# Side-chain chemistry at a designed interface with flavodoxin

An acidic protein surface with exposed aromatic rings poses a double problem: a binder must cover the rings while compensating the neighboring carboxylates for the water it displaces. The target here, a flavodoxin from Cytophagia, presents such a surface to an 81-residue minibinder.

Target sequence: MSDKKIAIIYGSDTGATENVANLLNDKIGPDKVELLEVSNISPDDFLRYEIILMGIPTWYIGELQSDWDYFFPKFKEIDFTGKRTAFFGLGDQLGYPDSFVDGIGILAEVVLKNGGEVFGYWSKDGYEFDESLGVAPSGDFYGLVLDDDNQHEMTEERIDKWLEQIKSDLA

Starting binder: GKYKEFTPEEKKELSELARRLFKSKEDADRFLEALFNPGTKASRREYRRLKDKLLETITVEEYEELHDLLKRILGNDSPQQ

Here is the predicted structure of the unmutated complex.
Amino acid sequence: MSDKKIAIIYGSDTGATENVANLLNDKIGPDKVELLEVSNISPDDFLRYEIILMGIPTWYIGELQSDWDYFFPKFKEIDFTGKRTAFFGLGDQLGYPDSFVDGIGILAEVVLKNGGEVFGYWSKDGYEFDESLGVAPSGDFYGLVLDDDNQHEMTEERIDKWLEQIKSDLA
Amino acid sequence: GKYKEFTPEEKKELSELARRLFKSKEDADRFLEALFNPGTKASRREYRRLKDKLLETITVEEYEELHDLLKRILGNDSPQQ
Repeated sequence: MSDKKIAIIYGSDTGATENVANLLNDKIGPDKVELLEVSNISPDDFLRYEIILMGIPTWYIGELQSDWDYFFPKFKEIDFTGKRTAFFGLGDQLGYPDSFVDGIGILAEVVLKNGGEVFGYWSKDGYEFDESLGVAPSGDFYGLVLDDDNQHEMTEERIDKWLEQIKSDLA
Repeated sequence: GKYKEFTPEEKKELSELARRLFKSKEDADRFLEALFNPGTKASRREYRRLKDKLLETITVEEYEELHDLLKRILGNDSPQQ
């Protein structure tokens, strides 16, 4: 059983989300974080950690990334009671303006339905899109939103700002 | 945005699978209509609703069959990141 408090669990097809997950691991501290690919886990892996950061790019017409989609039937059954979770996701706001970062919302809604807590909500300021399931009822995104297709130059500063905002949640 | 234009063969494969997996012909037809015409918000919401409904009635193995077909068809054209 891992003695690390934090898991980063990610799915990635092209490697962009994997790169973000690795950067988060490095910035938080690899001695504190277990970095896991969703293709390699079971539902029990979610139960080992107090804090779970989940990373997912949104595919096509709001589809989950393929490894997350494959895991999703099992994900829906997980009891998140007592778990504190955060999300980060990549999308293309100009190419898919009506389903921008839907993947983080699809996962976050399951966590909330299944008793978990979500932290790390992120402002919509600076994005241009029409619709997103990734937008919570408050009007903020459920998590950190990144767009390497249209706003690549902003990615690292957005990561740094988000980590500073959630610093106390990770303690 | 840039939505995939399915070939006739891709439509045939998706249609045959959807008609096997959905218990209702109406639900299968609505699912396929939404999948093949994703340009409106209503279509994308209907697609997600019907995919979620399907999860309630099919086996994990049947869901994996749908996933594998969609990944094969979409994965070659669509990955953003």

All structures are computed, and each change in binding is a model's prediction rather than a measurement. Every round mutates the parent sequence, the best binder so far, and is judged against it.

## Helix 3 and the C-terminal loop

In round 1, Lys41Ala + Arg48Met leaves predicted binding essentially unchanged. On binder helix 3, Lys41 has no steady partner, and alanine only grazes the target's Glu131. Methionine keeps Arg48's packing on target Ile106 and adds Leu133, suggesting that a long neutral chain can serve in this pose. The parent sequence stays.

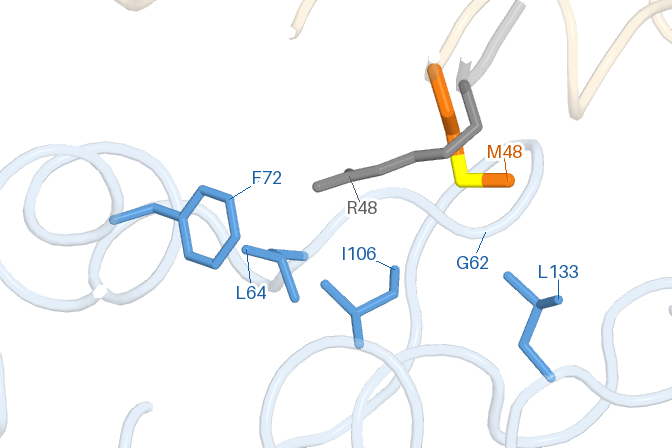
Arg48Met near target Ile106 and Leu133, with the old side chain gray, the new one orange and target residues blue. Dashes in these pictures mark polar contacts in a single prediction; the text goes by what most predictions agree on, which may be fewer bonds.

Round 2 introduces Asn76Ser, which is expected to help and is carried forward. In the binder's C-terminal loop, asparagine makes no lasting contact and serine merely brushes target Tyr96. The benefit may be indirect, since binder Arg44 gains a salt bridge with target Glu131, while binder Arg48 and Asp52 settle against target Leu64 and Phe72, respectively.

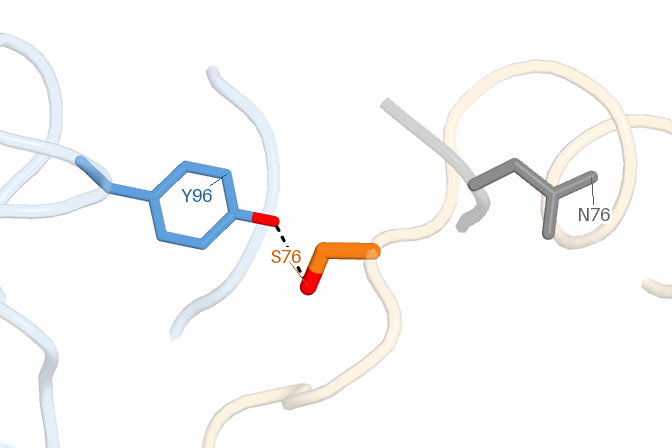
Asn76Ser beside target Tyr96, with the old binder laid onto the new pose.

Lys41Arg + Arg48Lys, in round 3, is computed to be unfavorable and is discarded. Arg41 forms a salt bridge with target Glu131, while position 48 trades target Leu64 and Asp69 for a bridge to Asp102. The pose shifts, and binder Asp52 loses target Phe72 and Lys76. Preserving charge apparently does not guarantee the same fit.

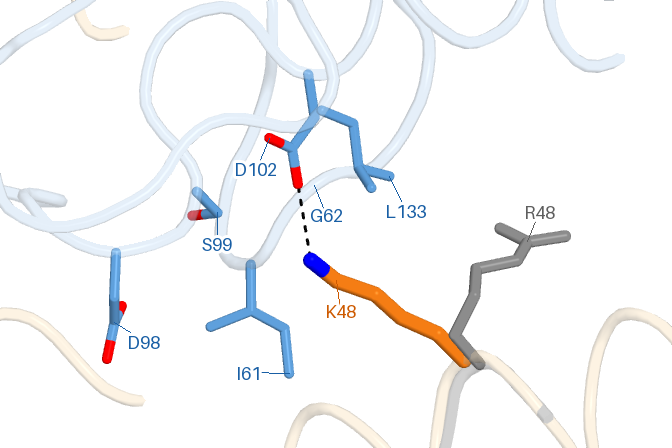
Arg48Lys near target Asp98 and Asp102, with the old binder laid onto the new pose.

Predicted binding is sharply reduced by Arg44Leu + Tyr47Val in round 4, and the pair is rejected. In the parent sequence, Arg44 lies against target Ile61 and pairs with Glu131, while Tyr47 hydrogen-bonds to target Glu63. Neither aliphatic replacement can engage a carboxylate, a plausible cause, although the variant cannot be placed reliably enough to inspect.

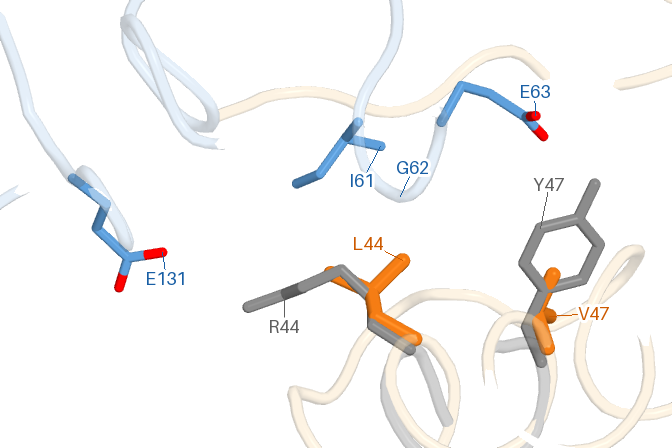
Arg44Leu + Tyr47Val near target Ile61, Glu63 and Glu131, with the variant laid onto the earlier pose.

Round 5 tests Lys41Phe + Leu55Met, which is expected to hurt and is not kept. Phe41 packs against target Glu131 and Leu133, while Met55 retains Leu55's contact with target Pro73 but loses Asp69. The binder shifts and its Arg44 releases Glu131, so the added nonpolar contact may come at the expense of charge pairing.

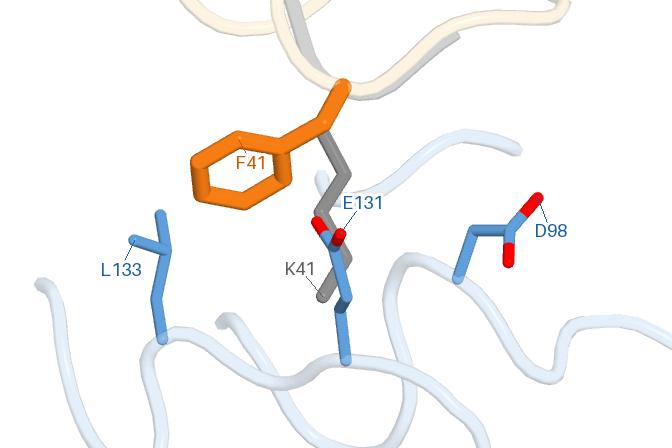
Lys41Phe near target Glu131 and Leu133, with the old binder laid onto the new pose.

## Helix 4 and the two ends of the binder

With Tyr3Phe + Leu70Lys in round 6, predicted binding is greatly improved, and the variant becomes the parent sequence. Near the binder's N-terminus, Tyr3 rests on target Ile61, whereas phenylalanine also reaches Tyr60 and Tyr96 in a shifted pose. On helix 4, Leu70 scarcely meets target Trp59 and Glu63, but lysine forms salt bridges with Glu63 and Asp69. Both substitutions suit their surroundings, a nonpolar ring among hydrophobic groups and a cation among acids, and their contributions cannot be separated.

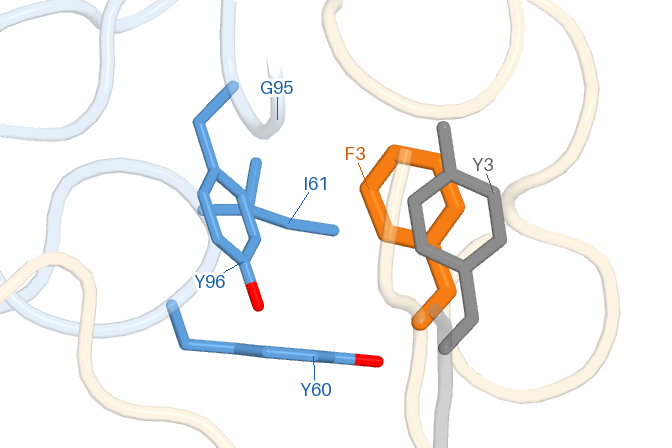
Tyr3Phe among target Tyr60, Ile61 and Tyr96, with the old binder laid onto the new pose.

Round 7, Tyr63His + Gln80Tyr, is computed to be unfavorable, so the parent sequence stands. His63 on helix 4 keeps the hydrogen bond to target Asp69's backbone but loses the one to its side chain. In the tail, Gln80 hydrogen-bonds to the backbone of target Thr58, Tyr60, Asp92 and Ser99; tyrosine instead packs on Ala16, Pro57 and Leu90. Either loss could matter.

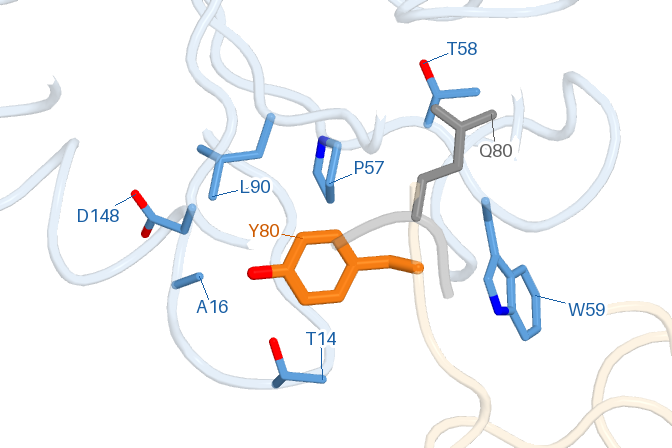
Gln80Tyr near target Ala16, Pro57 and Leu90.

Arg48Asn + Glu64Asp is expected to hurt severely in round 8 and is dropped. Arg48 by now packs on target Ile61 and pairs with Glu131, whereas asparagine hardly reaches Ile61. Binder position 64 contacts target Tyr70 with either acid. Position 48 is thus the likelier cause, perhaps through lost reach as well as charge, given that methionine was tolerated earlier.

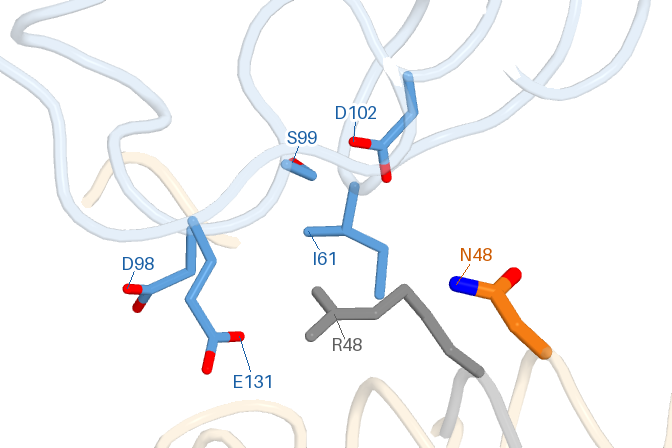
Arg48Asn near target Ile61 and Glu131.

Round 9 makes the single mutation Leu74Tyr; predicted binding is reduced, and leucine stays. On helix 4, leucine packs against target Tyr60, and tyrosine adds Trp59. The contacts do not explain why this extra aromatic packing fares worse.

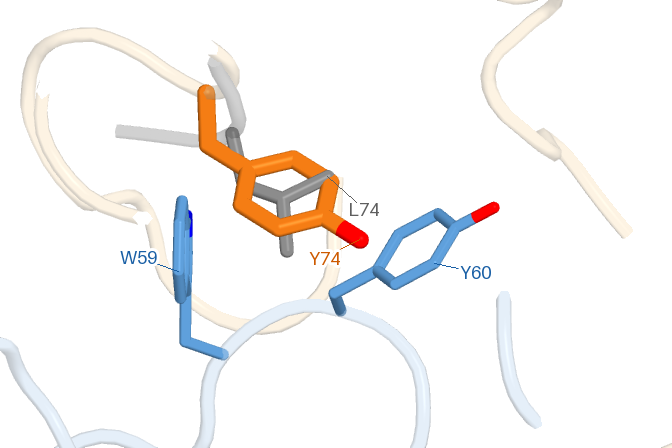
Leu74Tyr beside target Trp59 and Tyr60.

Gln80Ala, in round 10, is computed to be roughly neutral and is not adopted. Alanine gives up the glutamine's whole hydrogen-bond network and simply rests on target Leu90. That network therefore seems dispensable, which suggests that round 7 suffered from the change at binder position 63 or from tyrosine's bulk at 80.

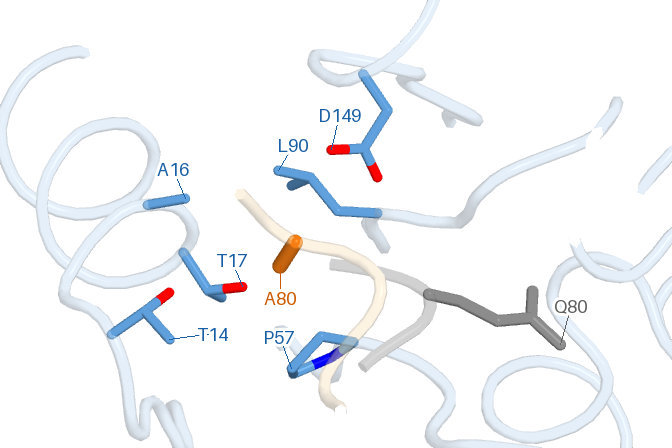
Gln80Ala near target Pro57 and Leu90, with the old binder laid onto the new pose.

In round 11, Gly1Ala + Tyr63Phe is expected to hurt considerably and is set aside. Either residue at binder position 1 only skims target Gly95. Phe63 packs on target Tyr70 and Pro73 but, lacking a hydroxyl, makes no hydrogen bond to Asp69. This implicates the hydroxyl, consistent with round 7, although binder Phe3 also loses target Tyr96 and the N-terminal change may contribute.

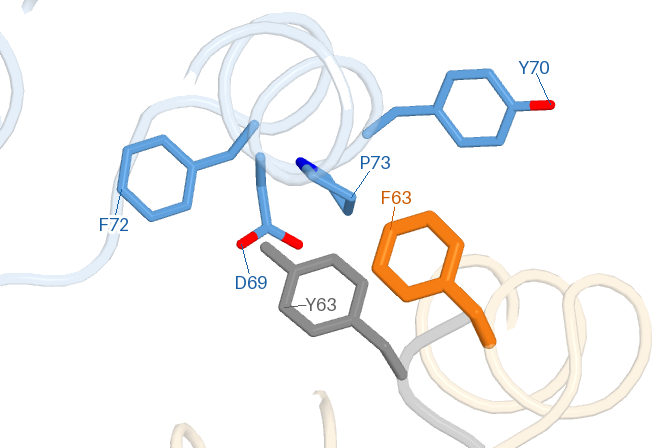
Tyr63Phe near target Asp69, Tyr70 and Pro73.

Round 12 brings Asp77Gly + Pro79Trp, which is computed to be strongly favorable and passes into the parent sequence. In the binder's tail, Asp77 has no stable contact, and glycine lightly touches target Thr14. Pro79 packs on target Trp59, whereas tryptophan packs on Tyr60 and forms a backbone-to-backbone hydrogen bond with it. Binder Gln81 also gains hydrogen bonds to the backbone of target Thr58 and Tyr60. Replacing proline frees a backbone NH, and glycine adds flexibility while removing a charge near an acidic surface; either may help seat the tail.

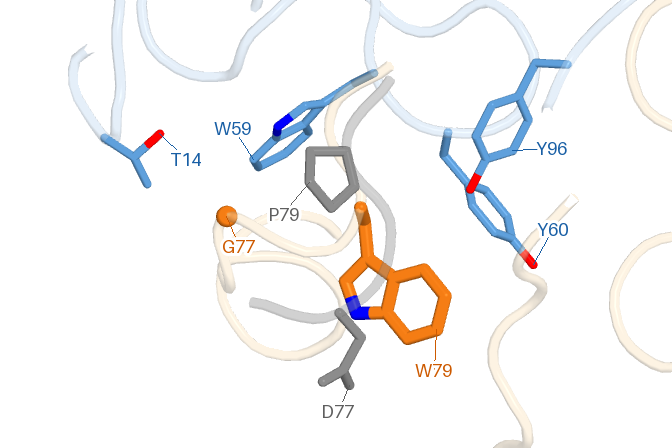
Asp77Gly + Pro79Trp near target Thr14, Trp59 and Tyr60.

## The acidic rim and the aromatic patch

Predicted binding is reduced in round 13 by Arg44Gln + Gln80His, which is not retained. Gln44 still packs on target Ile61 but cannot keep arginine's salt bridge, now with Asp98. His80 holds target Trp59 and loses Pro57. Since position 80 earlier accepted alanine, the missing charge is the more plausible cause, though a ring at 80 may also fit poorly.

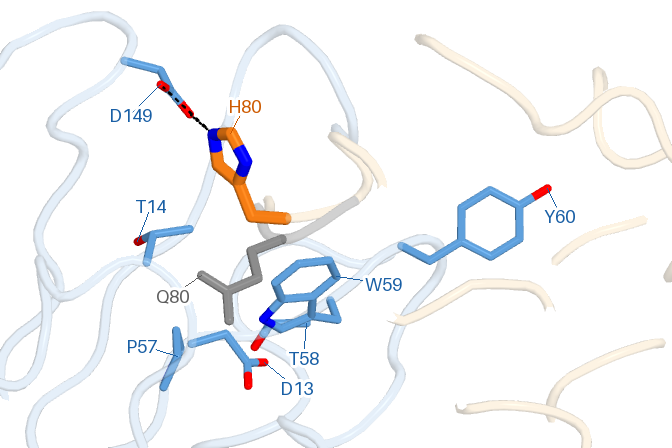
Gln80His near target Pro57 and Trp59.

Round 14, Lys51Met + Lys70Leu, is computed to be highly unfavorable and is discarded. In the parent sequence both lysines pair with target Glu63, and Lys70 also with Asp69. The variant has no dependable pose, plausibly because these acids lose their countercharges. The result agrees with round 6 without isolating either lysine.

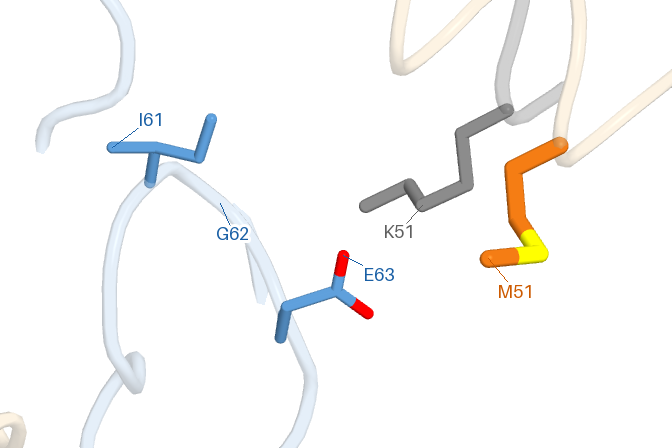
Lys51Met near target Ile61 and Glu63.

For Phe3Gln + Tyr47Phe in round 15, predicted binding is steeply reduced, and the parent sequence is kept. Glutamine replaces the ring that covers target Tyr60, Ile61 and Tyr96, while Phe47 lacks the hydroxyl that bonds to target Glu63. Both losses could contribute, but the modelled placement is too uncertain to tell.

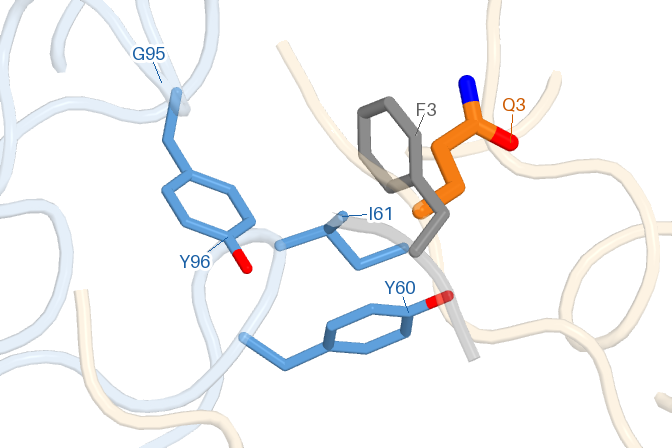
Phe3Gln near target Tyr60, Ile61 and Tyr96.

## What the target asks of a binder

The best design overall comes from round 12 and carries Tyr3Phe + Leu70Lys + Asn76Ser + Asp77Gly + Pro79Trp. Its interface is confidently modelled, and its predicted binding is greatly improved over the start.

Final binder: GKFKEFTPEEKKELSELARRLFKSKEDADRFLEALFNPGTKASRREYRRLKDKLLETITVEEYEELHDLKKRILGSGSWQQ

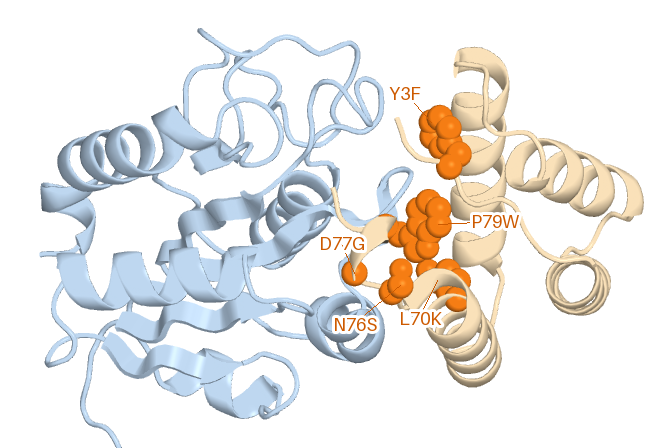
The final complex, with the target pale blue, the binder pale orange and side chains that differ from the start as orange spheres.

The predictions favor nonpolar rings on the target's Tyr60, Ile61 and Tyr96, supplied by binder Phe3 and, at Tyr60, by Trp79. Around this patch they favor long cationic side chains: binder Arg44 and Arg48 lie across Ile61 toward target Asp98 and Glu131, Lys51 meets Glu63, and Lys70 bridges Glu63 and Asp69. Binder Tyr47 and Tyr63 appear to need their hydroxyls, for Glu63 and Asp69 respectively. The tail seems best served by a backbone able to hydrogen-bond along target Thr58 and Tyr60.

Most of these preferences rest on paired mutations and remain inferences. With that limit, the predictions argue against neutralizing binder positions 44, 51 and 70, shortening 48, removing the ring at 3 or the hydroxyls at 47 and 63, and placing rings at 41, 74 or 80 merely to add contact.